Mutating a minibinder against a bacterial SnoaL-like domain-containing protein

The target was a bacterial SnoaL-like domain-containing protein: MTPAALVQQQLDAYNQRQLEPFLAVYADDVTVYRLPGSEPSLQGKAALGYFYATQRFTLPGLHAELVKRIELGNKVIDHERVSGVSEQPFEVAAVYEIVAGKIQTVWFLAAD

The starting minibinder was: NYNFFFELTKEQGRRAVEMFLRAAESNPEDREEYLKMVRMVIEQMRAQGKDPEELEELLKKFLQ

Predicted starting complex, target first:
Amino acid sequence: MTPAALVQQQLDAYNQRQLEPFLAVYADDVTVYRLPGSEPSLQGKAALGYFYATQRFTLPGLHAELVKRIELGNKVIDHERVSGVSEQPFEVAAVYEIVAGKIQTVWFLAAD
Amino acid sequence: NYNFFFELTKEQGRRAVEMFLRAAESNPEDREEYLKMVRMVIEQMRAQGKDPEELEELLKKFLQ
Repeated sequence: MTPAALVQQQLDAYNQRQLEPFLAVYADDVTVYRLPGSEPSLQGKAALGYFYATQRFTLPGLHAELVKRIELGNKVIDHERVSGVSEQPFEVAAVYEIVAGKIQTVWFLAAD
Repeated sequence: NYNFFFELTKEQGRRAVEMFLRAAESNPEDREEYLKMVRMVIEQMRAQGKDPEELEELLKKFLQ
């Protein structure tokens, strides 16, 4: 499965608010960063699952629109517009690093 | 600044618990981790001053 296909699988699961398919493509020791911060905002698949289940998948209007995707070797960069979380949609760039067939690292950069 | 978890409504707590219990059933190797997450939601409800009885009943039925 290509890096883009793995990232697409978790995006599809996100938009269906399906926890198990969402988590299935992540490494057990996945690390998530919120740039420009240098410390992980989430560490490990358990923390990832708790955050997304409680803070995203409980929201019936949740939707992440893929605006643009850049494929760069073992990295995928998605420009997303997310609605159903806050009163107004927000935009992020998400950089996914794929290692050994799983998403190993995510860096988020908010549009501000 | 900090990555805060939003306070959960009773409905959101119920949906989260249902998601974790479904995951526990489907993933026996990770069952205890998902049950830990169910208990974390229950404790968050208590900390928010919300009655967790419905969530406790869901967990009780699952463990039977």

All structures here were computed rather than measured, so every effect on binding is a prediction.

The first mutant combined A16V and S26E in the binder's first helix, where A16 lay against target T54 and S26 grazed target E20. With these mutations, the binder was predicted to bind less tightly, and the starting design remained the parent sequence. No reliable pose emerged. Valine may have crowded T54, or the glutamate may have repelled E20.

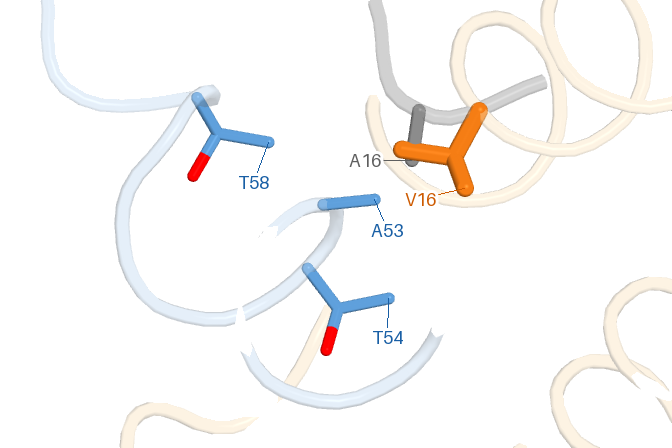
A16V near target A53, T54 and T58, with the old side chain gray, the new one orange and target residues blue. Each close-up shows one of several predicted models, with close polar atoms joined by dashes; the description keeps to bonds found in a majority of the models.

Next came F6P and R15M. Binder loop residue F6 contacted target Q55 and V85, with a backbone hydrogen bond to Q55, while R15 in the first helix bonded to the backbone of target T58, close to target R17. Predicted binding was improved, and both mutations entered the parent sequence. P6 only brushed Q55, and M15 still rested on T58. Relief of repulsion between the arginines could explain the gain, though neither mutation was tested alone.

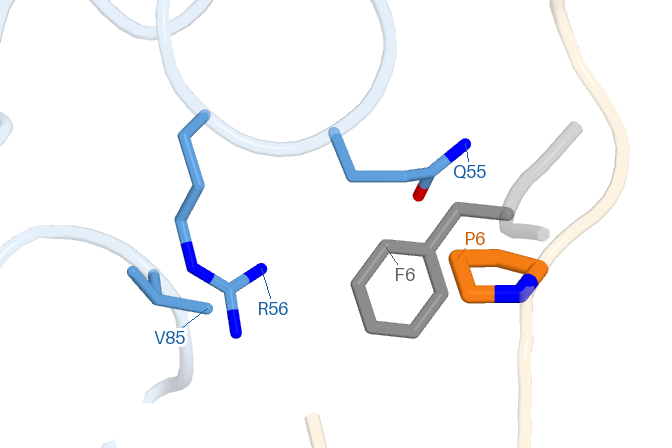
F6P beside target Q55, R56 and V85.

N1Q, L8I and M19L were made together. Binder N1 had no persistent contact, L8 in the loop touched target T54, and M19 in the first helix met target A53 and F57. In silico, the set lowered affinity sharply, and it was dropped. I8 kept T54, but L19 of the binder only skimmed the target's L19 and F57, suggesting that leucine lacked methionine's reach.

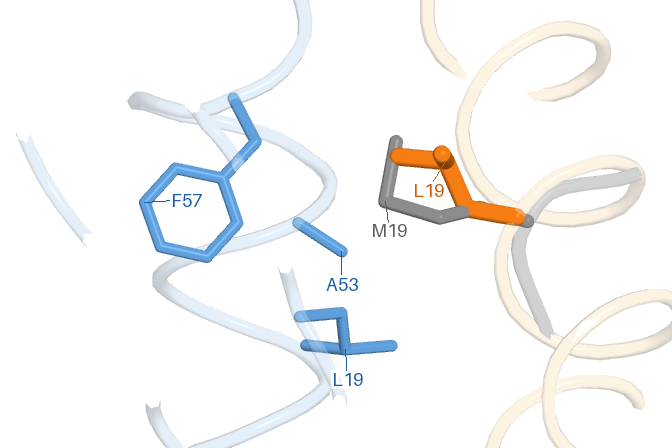
M19L beside target L19, A53 and F57.

Y2L and M37I replaced a loop tyrosine that grazed target R34 and a second-helix methionine lying over target A46 and G49. With this pair, the modelled binder appeared to bind far less tightly, so the parent sequence stood. There was no dependable pose to show which mutation was responsible.

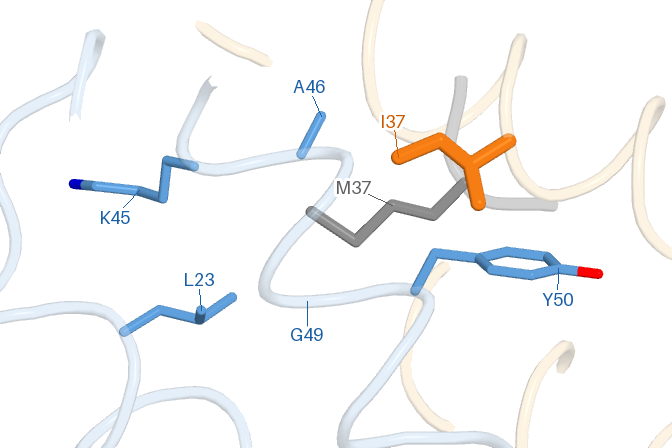
M37I among target L23, K45, A46, G49 and Y50.

Another mutant carried N1D at the binder's free tip, M15I opposite target T58, and M19Y where methionine met target A53 and F57. Computed binding was severely impaired, and none was kept. The binder could not be placed with confidence. Possibly the rigid ring or the branched isoleucine fitted less easily than a flexible methionine.

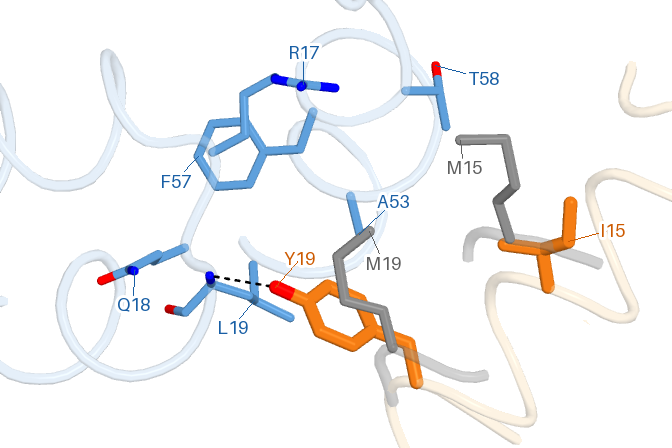
M19Y and M15I near target R17, L19, A53, F57 and T58.

L8N, M40F and V41Q altered the leucine on target T54 and the second-helix pair M40 and V41, both against target Y50. The calculations gave much lower affinity and no trustworthy pose, and the set was discarded. Putting amides in place of leucine and valine plausibly weakened the hydrophobic packing, although the phenylalanine could also have contributed.

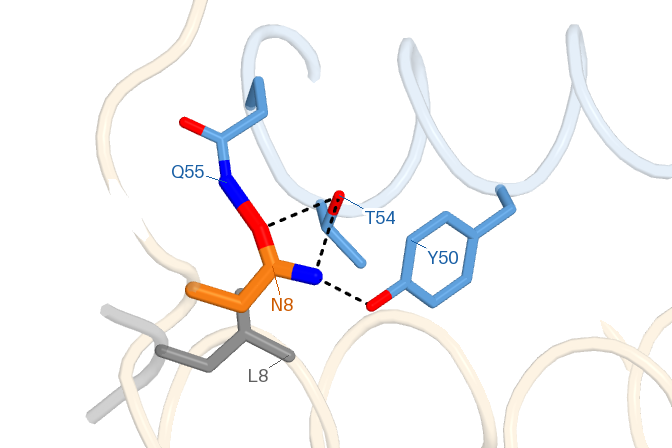
L8N near target Y50, T54 and Q55.

M37I was then tried alone, again replacing the methionine over target A46 and G49. With it, the binder was predicted to bind far less tightly, and methionine stayed. No convincing pose was found, so contacts offered no explanation, but this mutation was sufficient for the loss in this parent sequence.

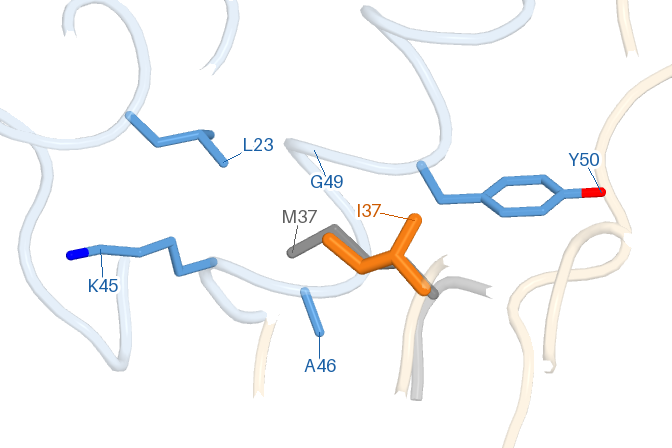
M37I with target A46, G49, Y50 and their neighbours.

L8V, Q12V and M37V put valine where binder L8 touched target T54, Q12 skimmed target T54 and T58, and M37 covered target A46 and G49. Modelled binding was greatly impaired, and the mutant was set aside. It had no reliable pose. Valine branches near the backbone as isoleucine does, so position 37 was a reasonable suspect in this background.

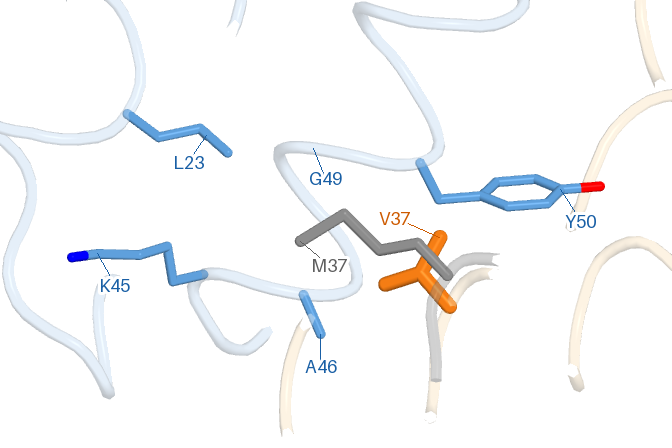
M37V among target L23, K45, A46, G49 and Y50.

M40W changed only the second-helix methionine resting on target Y50. In silico, affinity fell steeply, and M40 was retained. The tryptophan contacted target A46 and Y50, but binder E33 and K36 both lost their hold on A46. The large indole may have pushed that part of the helix away.

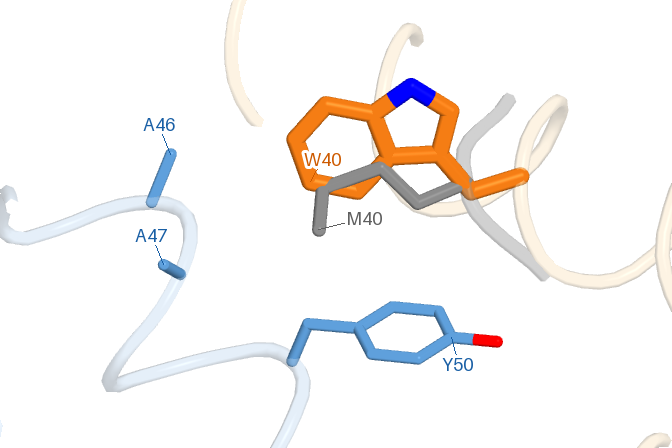
M40W beside target A46, A47 and Y50.

P6V, L8Y and S26D came next, at residues that respectively brushed target Q55, lay on T54 and grazed E20. With these, the binder was expected to bind much less tightly, and the parent sequence was unchanged. The pose shifted, and although Y8 still touched T54, binder E33 lost its hydrogen bond to target A46. D26 sat against E20, making repulsion between the acids one likely cost.

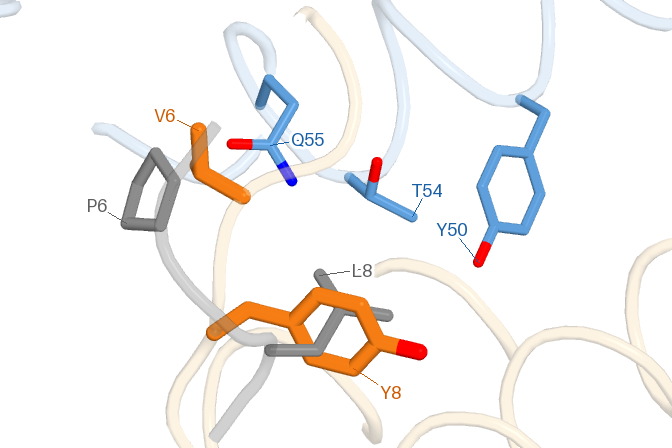
L8Y and P6V near target Y50, T54 and Q55.

E33L replaced a second-helix glutamate that lay on target A46 and hydrogen-bonded to its backbone. Predicted binding was improved, and the mutation was carried forward. L33 covered target K45 and A46, while binder Y2 settled against target R34 and S41. Leucine probably suited the alanine methyl and the lysine's hydrocarbon stem, without the cost of stripping water from a carboxylate.

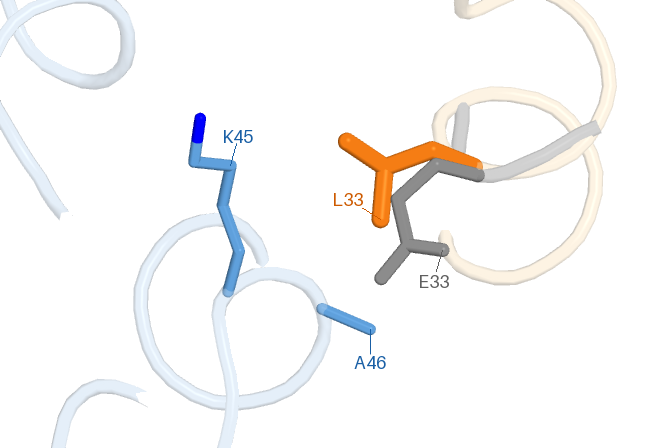
E33L beside target K45 and A46.

L8E and N27K introduced charges at the leucine on target T54 and at a loop asparagine hydrogen-bonded to target E20. Computed affinity went down, and neither was adopted. E8 kept T54 and gained a hydrogen bond to target Y50, while K27 lay against E20 without the former bond. The new polar contacts perhaps failed to repay the desolvation of the charges.

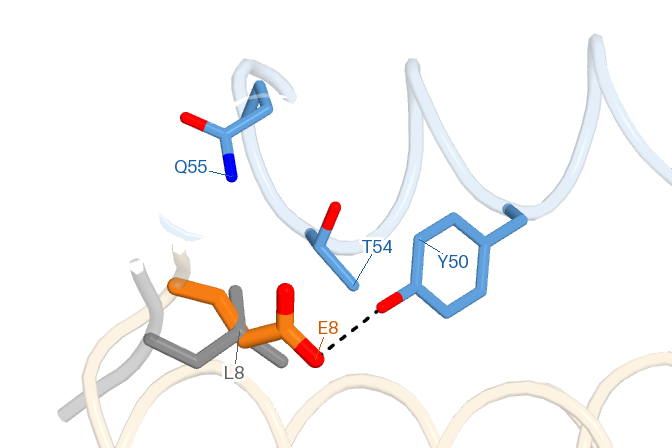
L8E near target Y50, T54 and Q55.

Y2W, P6Y and L8S all fell in the binder's N-terminal loop, where Y2 touched target R34 and S41, P6 touched Q55, and L8 touched T54. With them, the modelled binder appeared to bind far less tightly, and they were dropped. Y6 and S8 formed hydrogen bonds to R34 and Q55 respectively, but W2 found no stable partner, and binder F5 left target L42 and F51. Losing that nonpolar packing may have outweighed the new bonds.

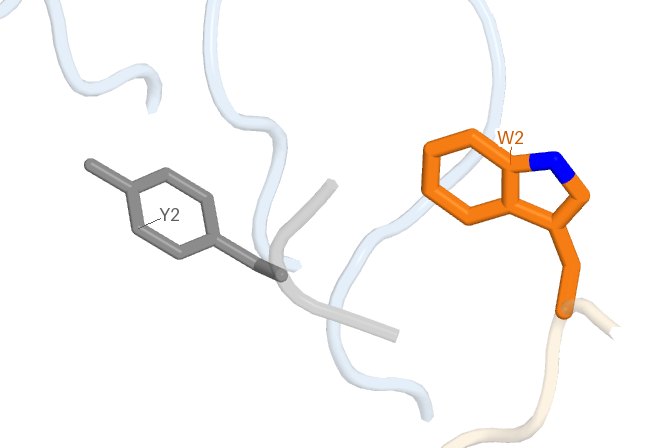
Y2W, with the old binder laid onto the new pose and no target residue near enough to draw.

F20S removed a first-helix ring that contacted target L19, G49 and A53. Binding was predicted to improve, and serine joined the parent sequence. S20 itself hardly reached L19, but binder A16 now met target A53, and binder M37 met L19. The smaller side chain may have let its neighbours sit closer.

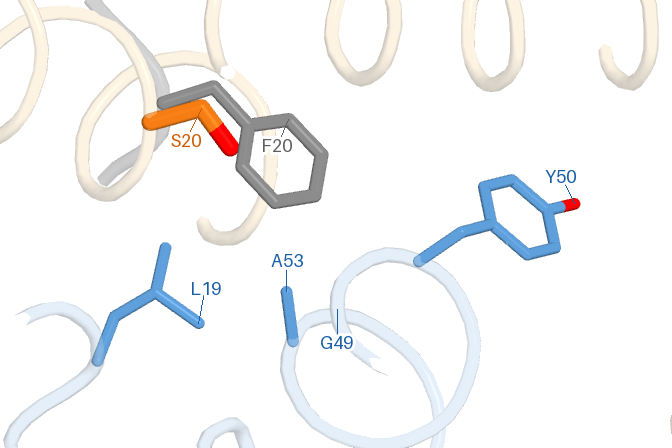
F20S near target L19, G49, Y50 and A53.

Y2L and M37I were then combined with Q44K. By now binder Y2 had no lasting contact, M37 touched target L19, A46 and G49, and Q44 in the second helix grazed target Y50. In silico, affinity rose, and all three were kept. L2 reached Y50, I37 contacted A46, G49 and Y50, and K44 remained marginal. Y2L with M37I had fared badly before, so E33L, F20S or Q44K presumably changed how the pair fitted, perhaps allowing fuller packing around Y50.

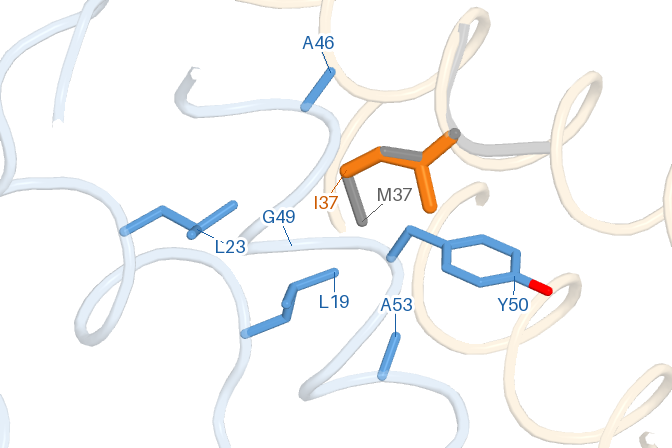
M37I among target L19, L23, A46, G49, Y50 and A53.

A16L and N27K changed the alanine against target A53 and T54 and the asparagine against target E20. With these, the binder was predicted to bind far less tightly, and the parent sequence stood. L16 extended to target T58 and K27 stayed on E20, but binder L2 lost target Y50, and F5 lost both Y50 and L42. Extra bulk at position 16 may have disturbed the loop's seating, though N27K could have shared the blame.

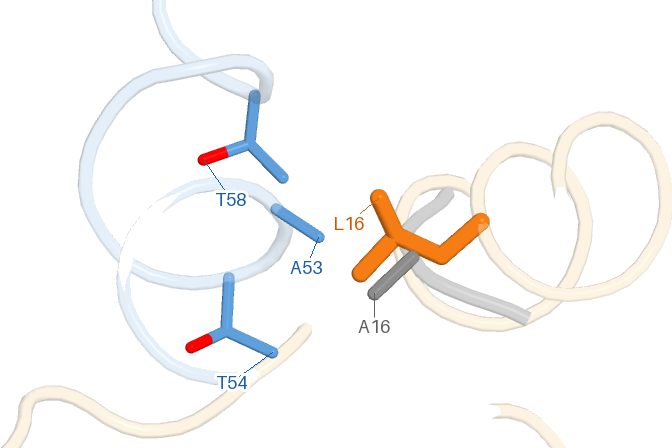
A16L beside target A53, T54 and T58.

The best design overall carried Y2L, F6P, R15M, F20S, E33L, M37I and Q44K. It had a confidently modelled interface and was predicted to bind far better than the start.

Its sequence was: NLNFFPELTKEQGRMAVEMSLRAAESNPEDRELYLKIVRMVIEKMRAQGKDPEELEELLKKFLQ

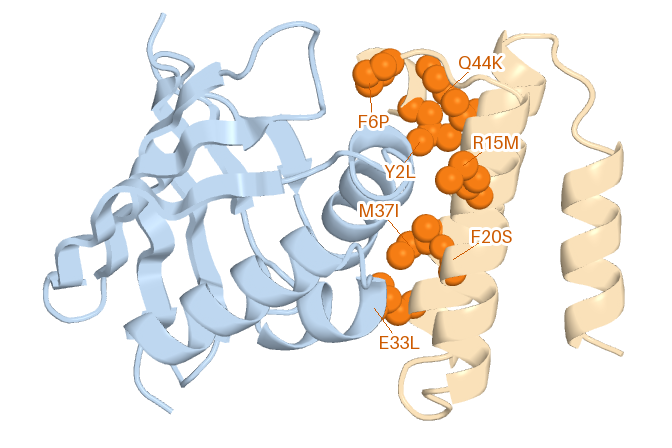
The final complex, with the target pale blue, the binder pale orange and the mutated side chains as orange spheres.

The predictions favored a largely nonpolar binder face along the target helix running through A46, Y50 and T54. Binder L2, F5, I37, M40 and V41 gathered around target Y50, with F5 also reaching target L42 and F51. Leucine suited position 33 over target K45 and A46, and binder Y34 covered target L19, E20 and L23. Methionine served at position 15, on target T58, and at 19, against target L19, A53 and F57. Every mutant that replaced binder L8, A16 or M19 fared worse, though always with other mutations present.

Small side chains were favored at binder positions 16 and 20, while isoleucine at 37 was accepted only in a changed background. The predictions argued against tryptophan at 40 and, more tentatively, against an acid at 26 beside target E20, an arginine at 15 near target R17, and hydrogen bonds gained at the expense of the loop's hydrophobic packing.